Nanobody design against a Phyllobacterium XRE-family regulator

The target is a transcriptional regulator with an XRE-family HTH domain, from Phyllobacterium.

Target sequence, possibly one domain of the protein: MFAPYQLIRAARVALDLRQDELSERAGVSTRAVRQIENGYPVARSTMEQVQGALEEMGVTFVRGGKGYGPGMRLPTSIVARQKFNPC

Starting nanobody, numbered sequentially along the chain: QVQLVESGGGLVQAGGSLRLSCTASGRTDDIYSMAWFRQAPGKERDRVSAISWSSGVTWYHDSVKGRFTISRDNAKNTVYLQMNSLKPEDTAVYYCAAGDVSHPKTEEDADYWGQGTQVTVSS

In silico complex, binder last:
């Protein structure tokens, strides 16, 4: 039902958010965000708020299936171009 | 597996209201979201509205914003679609869908489907 804590942390980092910025958006304490991201138990309502904030910012969480683990899709506003150093 | 059963469709005059219900049973722990899709004759199946099952975040097609409201009752494994200010353009078969993504945008994002309920809006 809820996304794995590893994907919650990854989504925050991918959106270029600090933990205190996510906690402000979600309406929870920064300690609660840290606890979630390290796999410690939190209240269900706290997890709802944090996951909901990420989803409102455009993250889609995907449950794992046959042959693949859980994943996520980032918002369409994220456009990454890989840069390479000249040799 | 998850089974979805819709109810609440029917015939209504333009400007009227209907409330659709969809109840999920079976392995409902696998559901990340539920959604309503609709398909008018000769058209593709389009997402009308969706709700994240765990967080309660909602999404709407622009053509229904302000008129339709999706809600959930997690204790009953049920999602509702309140449809107000109905227009003839809303005439379609409405499908309940559920799946393993938190924000389903297309029919490929849904794993489970109901059999559909007809909504007909007369002018």
């Amino acid at each position: 039902m809820f996304a794995p804590y590893q994907l919650i942390r990854a989504a925050r980092v991918a959106l270029d958010l600090r933990q205190d910025e996510l906690s402000e958006r979600a309406g929870v304490s920064t300690r609660a965000v840290r606890q979630i991201e390290n796999g410690y138990p939190v209240a269900r309502s706290t997890m709802e708020q944090v996951q909901g904030a990420l989803e409102e910012m455009g993250v889609t969480f995907v449950r794992g299936g046959k042959g693949y683990g859980p994943g996520m899709r980032l918002p369409t506003s994220i456009v990454a171009r890989q840069k390479f150093n000249p040799c | 597996q998850v089974q979805l059963v819709e109810s609440g469709g029917g015939l209504v005059q333009a400007g009227g209201s209907l409330r659709l219900s969809c109840t999920a049973s079976g392995r409902t722990d696998d559901i990340y979201s539920m959604a309503w899709f609709r398909q008018a004759p000769g058209k593709e199946r389009d997402r009308v509205s969706a709700i994240s099952w765990s967080s309660g975040v909602t999404w709407y097609h622009d053509s229904v914003k302000g008129r339709f409201t999706i809600s959930r009752d997690n204790a009953k494994n049920t999602v509702y679609l309140q449809m107000n200010s109905l227009k003839p353009e809303d005439t379609a078969v409405y499908y309940c869908a559920a799946g393993d993504v938190s924000h389903p945008k297309t029919e490929e994002d849904a794993d489970y489907w109901g059999q559909g309920t007809q909504v007909t809006v007369s002018s």

Every structure and binding outcome here is computed, and nothing has been measured.

1. Problem: In the starting nanobody, our current lead, CDR1's Ile31 grazes the target's Met1, and Tyr32 rests against the target's Met1, Phe61, Val62 and Arg63. CDR3's Ser102 hydrogen-bonds to the target's Glu55 and the backbone of Phe61, also lying against that residue. What impact does I31N+Y32V+S102H have on predicted binding strength? Solution: It decreases sharply, so the lead stays. The candidate has no reliable bound position. Histidine may crowd the serine's site, but no single replacement can be blamed.

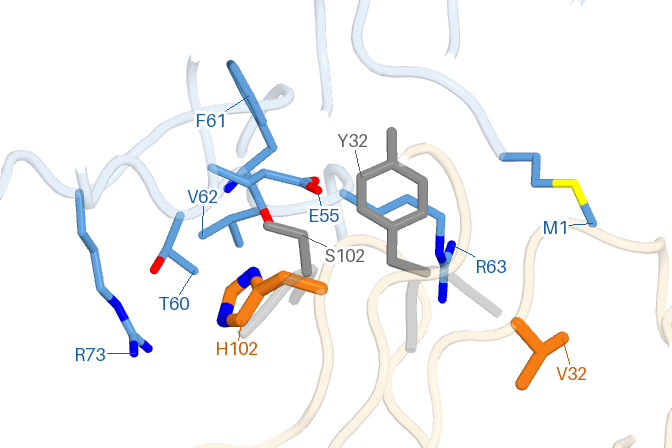
S102H and Y32V overlaid on the earlier pose near target Met1, Glu55, Phe61 and Arg63, with old side chains gray, new ones orange and target residues blue. The close-ups each come from a single predicted structure, whose polar contacts are dashed; some don't hold up in repeat predictions, and the text doesn't count them.

2. Problem: In CDR3, Val101 leans on the target's Val62, Ser102 bonds to its Glu55 and Phe61, and Asp109 forms a salt bridge with its Arg73. Consider V101I+S102T+D109G. Does it raise, lower or preserve predicted binding? Solution: It lowers it greatly, and no dependable complex emerges. Glycine cannot keep the salt bridge, which may contribute, though this candidate cannot separate the replacements.

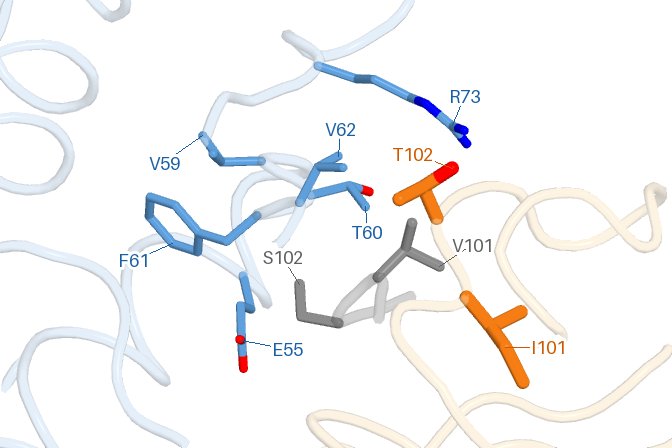
S102T and V101I overlaid on the earlier pose, with target Glu55, Phe61, Val62 and Arg73.

3. Problem: The binder's Tyr32 spans the target's Met1, Phe61, Val62 and Arg63. What would you expect Y32R to do to the strength of binding, if anything? Solution: Probably weaken it severely. The prediction finds no convincing placement. A long, positively charged side chain plausibly fits poorly among hydrophobic residues and beside the target's equally positive Arg63.

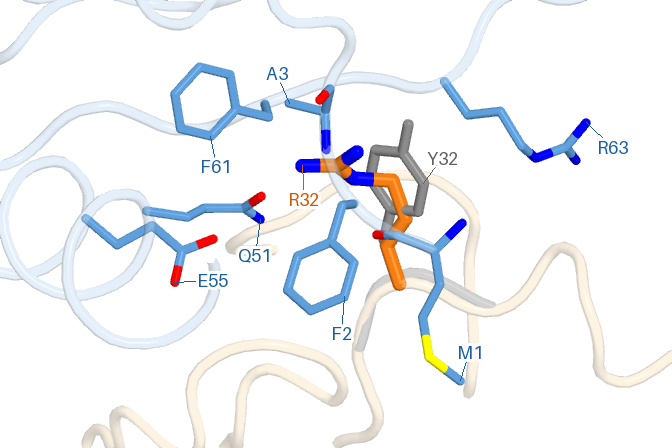
Y32R overlaid on the earlier pose, with target Met1, Phe2, Phe61 and Arg63.

4. Problem: His103 in CDR3 sits against the target's Thr60. Is the H103R candidate predicted to be worse at binding than the current lead? Solution: Yes, it is worse, and its position on the target is uncertain. Histidine's compact, often neutral ring may cover the threonine in a way that a flexible, charged chain cannot.

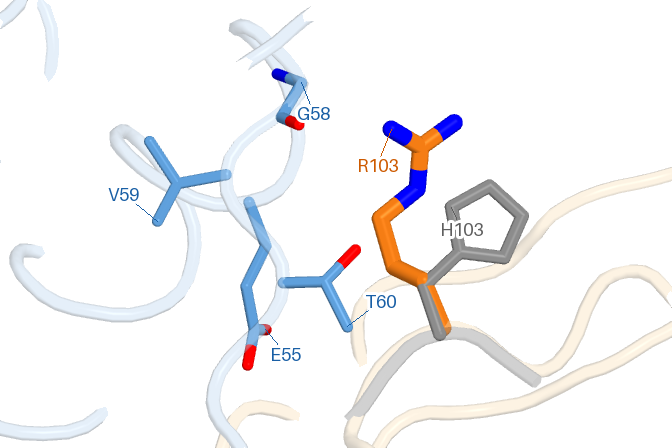
H103R with target Glu55, Gly58, Val59 and Thr60.

5. Problem: The binder's Val101 makes a hydrophobic contact with the target's Val62. Should V101G be considered a downgrade from the current lead? Solution: Yes, a predicted downgrade, with no settled binding arrangement. Removing the side chain presumably gives up a close fit and loosens CDR3 just where it meets the target's strand.

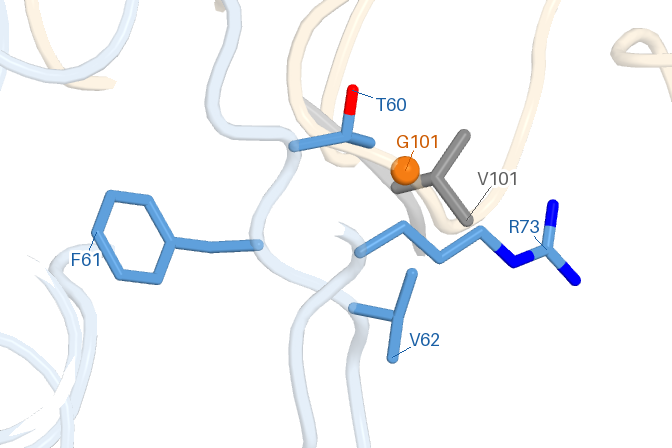
V101G with target Thr60, Phe61, Val62 and Arg73.

6. Problem: Return to the binder's His103, which lies on the target's Thr60. Could H103E weaken the interaction? Solution: Yes, the prediction is that it does, and the complex is poorly defined. Since positive and negative replacements both fare worse, the site probably prefers histidine's shape or near neutrality to either charge.

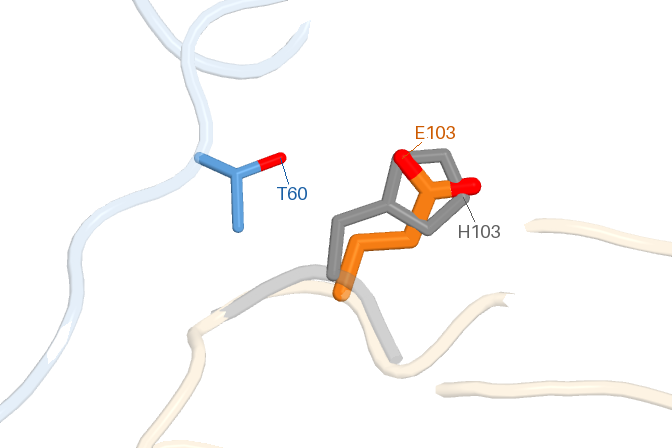
H103E beside target Thr60.

7. Problem: The binder's Asp109 pairs with the target's Arg73. Identify the impact of D109T on predicted binding strength. Solution: It decreases, and the candidate cannot be placed with confidence. Threonine is polar but uncharged, so the missing salt bridge is the likely cost. The same loss may have hurt candidate 2.

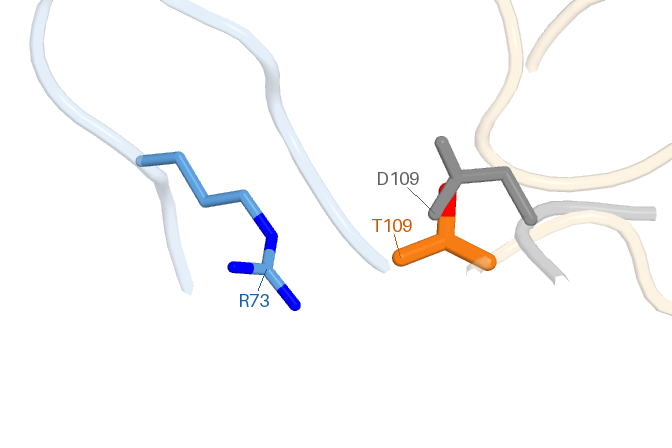
D109T beside target Arg73.

8. Problem: Asp30 in CDR1 lies against the target's Arg63 and hydrogen-bonds to it through its own backbone. Does D30Q raise, lower or preserve predicted binding? Solution: It raises it, and this candidate becomes the current lead. Gln30 keeps the same contacts, while Ser54 in CDR2 gains a hydrogen bond to the backbone of the target's Phe2. A negative charge seems unnecessary here, as suits a bond made by the backbone. The local contacts do not explain the gain, though a small shift of the loops might.

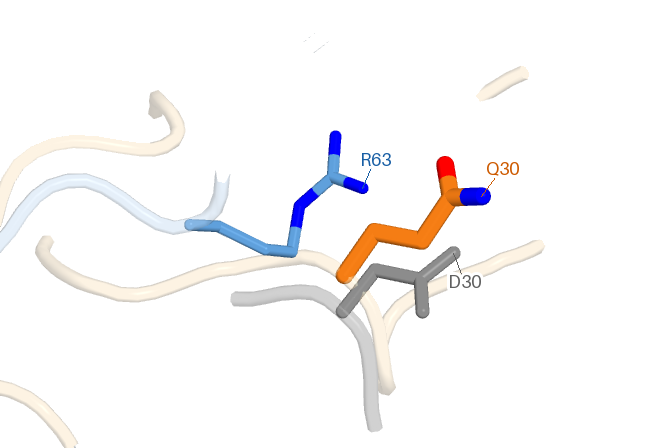
D30Q beside target Arg63.

9. Problem: The binder's Tyr32 still touches the target's Met1, Phe61, Val62 and Arg63. What, if anything, would you expect Y32Q to do to binding? Solution: Probably nothing much; the prediction is about level, and the lead keeps tyrosine. Gln32 retains only the contact with Arg63. The ring's broad packing therefore seems dispensable in this lead, suggesting that arginine's charge or length was the trouble in candidate 3.

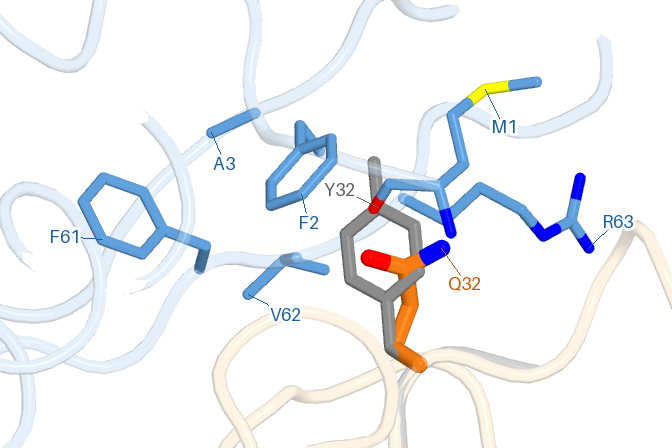
Y32Q with target Met1, Phe61, Val62 and Arg63.

10. Problem: The binder's Ser102 hydrogen-bonds to the target's Glu55 and lies against Phe61, bonding to its backbone. Is the S102T candidate predicted to bind worse than the current lead? Solution: No, it is better, and it becomes the lead. Thr102 keeps its contacts with Phe61 and now packs against Glu55 instead of bonding to it, while the binder's Ser54 loses its bond to the target's Phe2. Threonine preserves the hydroxyl and adds a methyl group, which may fill space and steady the backbone pairing. S102T alone is thus an unlikely explanation for candidate 2.

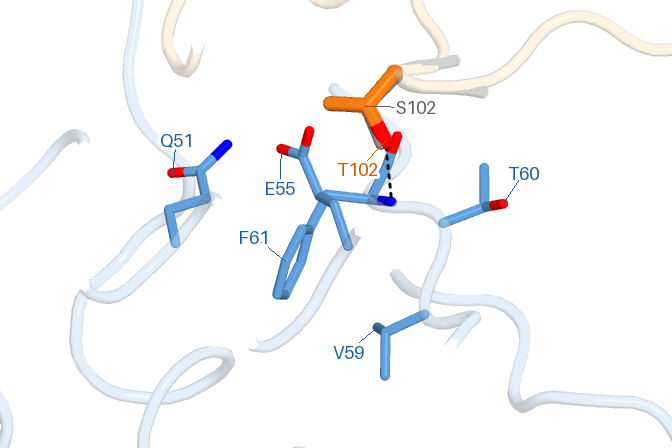
S102T with target Gln51, Glu55, Thr60 and Phe61.

11. Problem: In CDR2, Ser52 hydrogen-bonds to the target's Glu55, and Ser54 now bonds to the backbone of its Met1 and touches its Phe2. CDR3's Thr102 sits against the target's Glu55 and Phe61. Is S52N+S54R+T102V a downgrade from the current lead? Solution: Yes, a steep predicted downgrade, without a trustworthy bound structure. Every one of these positions loses a hydroxyl, and both serines give way to larger residues. Lost bonds or crowding could be responsible, but the effects cannot be told apart.

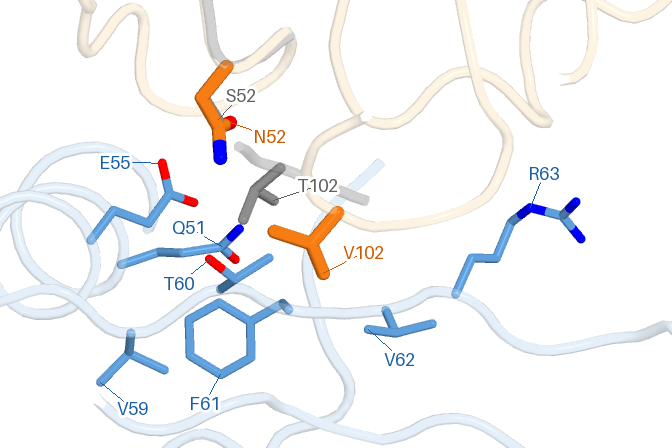
T102V and S52N overlaid on the earlier pose, with target Gln51, Glu55 and Phe61.

12. Problem: The binder's Thr102 nestles against the target's Glu55 and Phe61 and hydrogen-bonds to the latter's backbone. Could T102N weaken the interaction? Solution: Yes, it likely weakens it a great deal, and no clear binding mode is predicted. Polarity alone seems insufficient. Asparagine's amide is larger and reaches farther than the hydroxyl of serine or threonine, so it probably disturbs the backbone pairing.

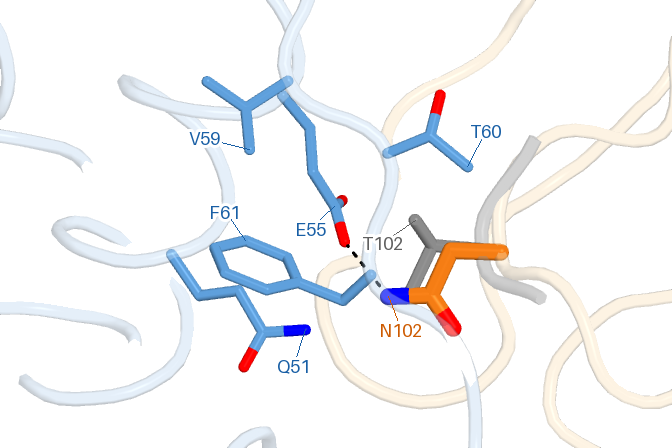
T102N with target Gln51, Glu55, Thr60 and Phe61.

13. Problem: Asp100 in CDR3 rests on the target's Arg63, and their backbones are hydrogen-bonded. How does D100I affect predicted binding strength? Solution: It is essentially unaffected, so the lead keeps aspartate. Ile100 makes the same backbone bond and also rests on Arg63. The main chain appears to do the work, and the arginine's aliphatic stem can accommodate a hydrophobic neighbor.

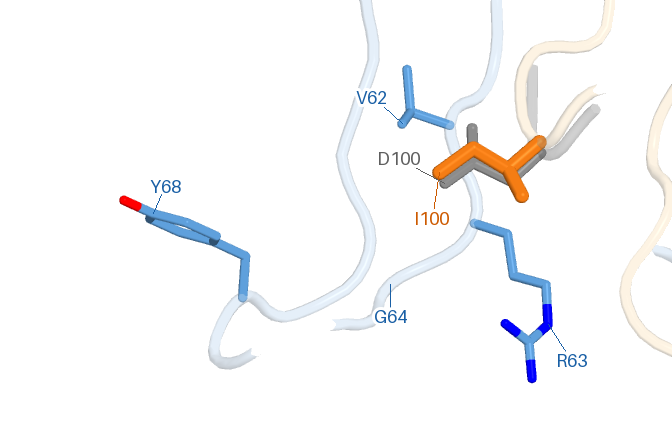
D100I with target Val62, Arg63, Gly64 and Tyr68.

14. Problem: Asp29 in CDR1 only brushes the target's Met1. Consider D29M. Does it raise, lower or preserve predicted binding? Solution: It lowers it drastically, leaving the nanobody's placement unresolved. So faint a contact does not explain the result. The aspartate may help shape CDR1, but that is conjecture.

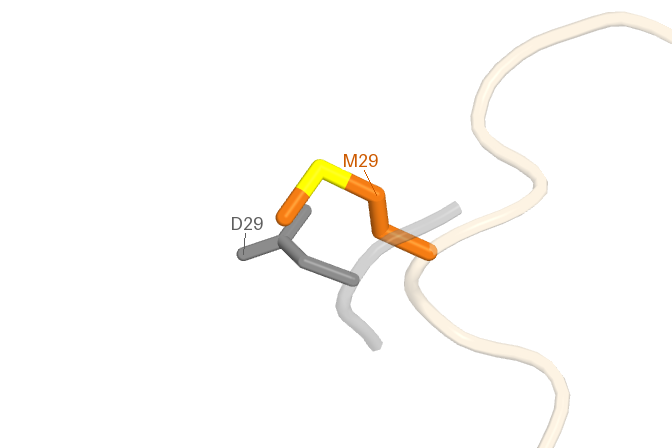
D29M, with no target residue close enough to be drawn.

15. Problem: In the current lead, Val101 touches the target's Thr60 and Val62. What would you expect V101I to do to the strength of binding? Solution: Probably weaken it, according to the prediction. Ile101 touches the same residues, so the contacts give no clear reason. With glycine also worse, the site may be sized for valine, leaving little room for an extra carbon.

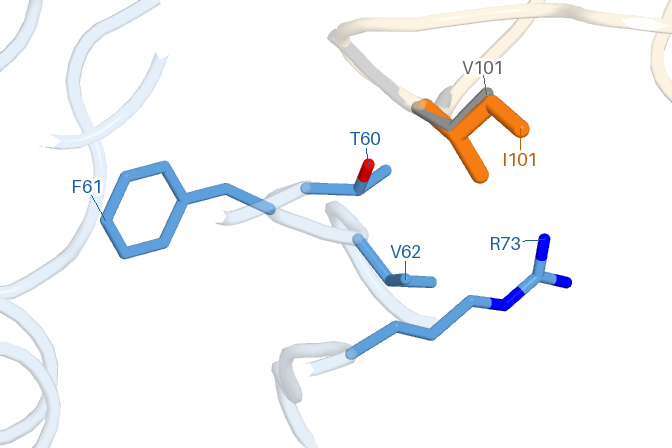
V101I with target Thr60, Phe61, Val62 and Arg73.

16. Problem: Val57 in CDR2 lies over Gly52, Glu55 and Glu56 on a helix of the target. Is the V57S candidate predicted to be worse at binding than the current lead? Solution: Yes, far worse, and no credible complex is found. The target's glycine leaves an exposed patch of helix that valine can cover, along with the glutamates' aliphatic stems. Serine is probably too small and polar for this.

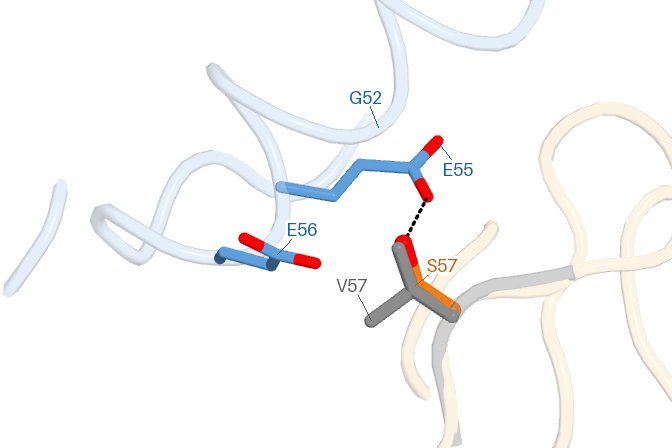
V57S with target Gly52, Glu55 and Glu56.

17. Problem: The binder's Gln30 contacts the target's Arg63, and Ser54 bonds to the backbone of the target's Met1 and touches its Phe2. Lys105 in CDR3 has no lasting target contact. Should Q30D+S54G+K105Q be considered a downgrade? Solution: No, it is a predicted upgrade and becomes the current lead. The restored Asp30 keeps the Arg63 contacts, Gly54 skims the target's Met1, Phe2 and Glu48, and Gln105 lightly meets its Arg73. Glycine may let CDR2 settle closer, and removing lysine may ease repulsion from Arg73, but no replacement is isolated. The reversal also cautions against treating Gln30 as essential.

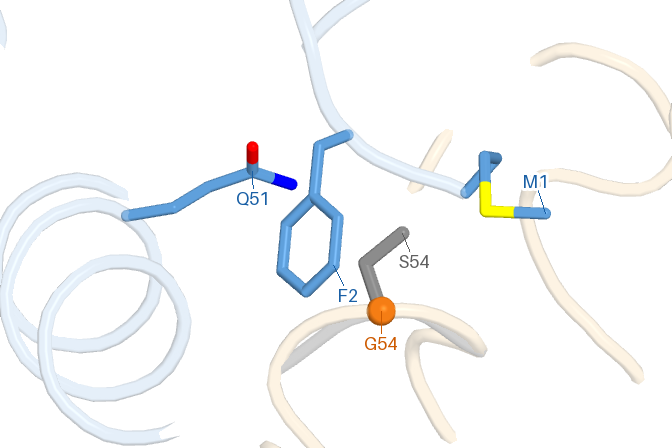
S54G with target Met1, Phe2 and Gln51.

18. Problem: The binder's Gly54 skims the target's Met1, Phe2 and Glu48, Val57 covers its Gly52, Glu55 and Glu56, and Asp109 pairs with its Arg73. Could G54Y+V57N+D109Y weaken the interaction? Solution: Yes, it likely weakens it greatly; the bound arrangement is indeterminate and the lead stands. Losing the salt bridge and making position 57 polar both echo earlier setbacks, and tyrosine may crowd position 54, but their shares are unknown.

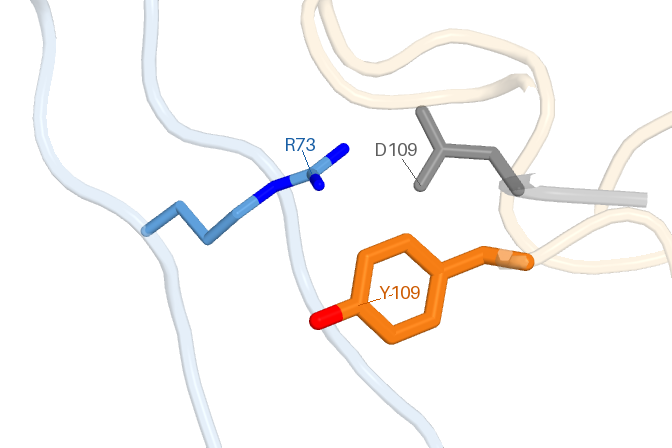
D109Y overlaid on the earlier pose beside target Arg73.

The best design overall is candidate 17, which differs from the start by S54G+S102T+K105Q. It is predicted to bind far better than the starting nanobody, with moderate confidence in the modelled interface.

Final sequence: QVQLVESGGGLVQAGGSLRLSCTASGRTDDIYSMAWFRQAPGKERDRVSAISWGSGVTWYHDSVKGRFTISRDNAKNTVYLQMNSLKPEDTAVYYCAAGDVTHPQTEEDADYWGQGTQVTVSS

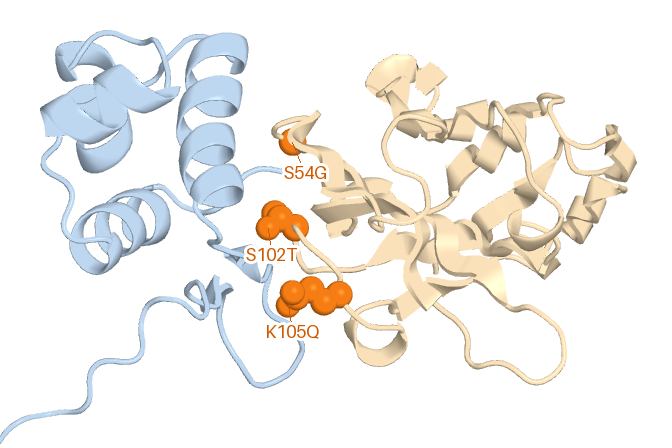
The whole final complex, with the target pale blue, the binder pale orange and side chains that differ from the start as orange spheres.

The predictions favor a binder that pairs its CDR3 backbone with the target's Phe61 and Arg63. Position 102 needs a small hydroxyl side chain, preferably threonine, while position 100 accepts aspartate or isoleucine. Valine at 101 suits the target's Thr60 and Val62. Histidine at 103 rests on Thr60 and, in the final model, bonds through its backbone to the target's Arg73, which also wants the negative charge of Asp109.

On the target's helix, the predictions favor hydrophobic Val57 over Gly52. The final model also has the binder's Ser52 and Ser55 bonding to the target's Glu55 and framework Arg72 pairing with its Glu48, though none of these is tested alone. In CDR1, positions 30 and 32 meet the target's Arg63, and Ile31 and Tyr32 bond to the backbone of its Met1 and Phe2, respectively. Aspartate or glutamine serves at 30, and tyrosine or glutamine at 32. Gly54 and Gln105 are supported only as part of a combination.

The replacements that the predictions disfavor in the binder are methionine at 29, arginine at 32, serine at 57, glycine or isoleucine at 101, asparagine at 102, arginine or glutamate at 103, and loss of the charge at 109.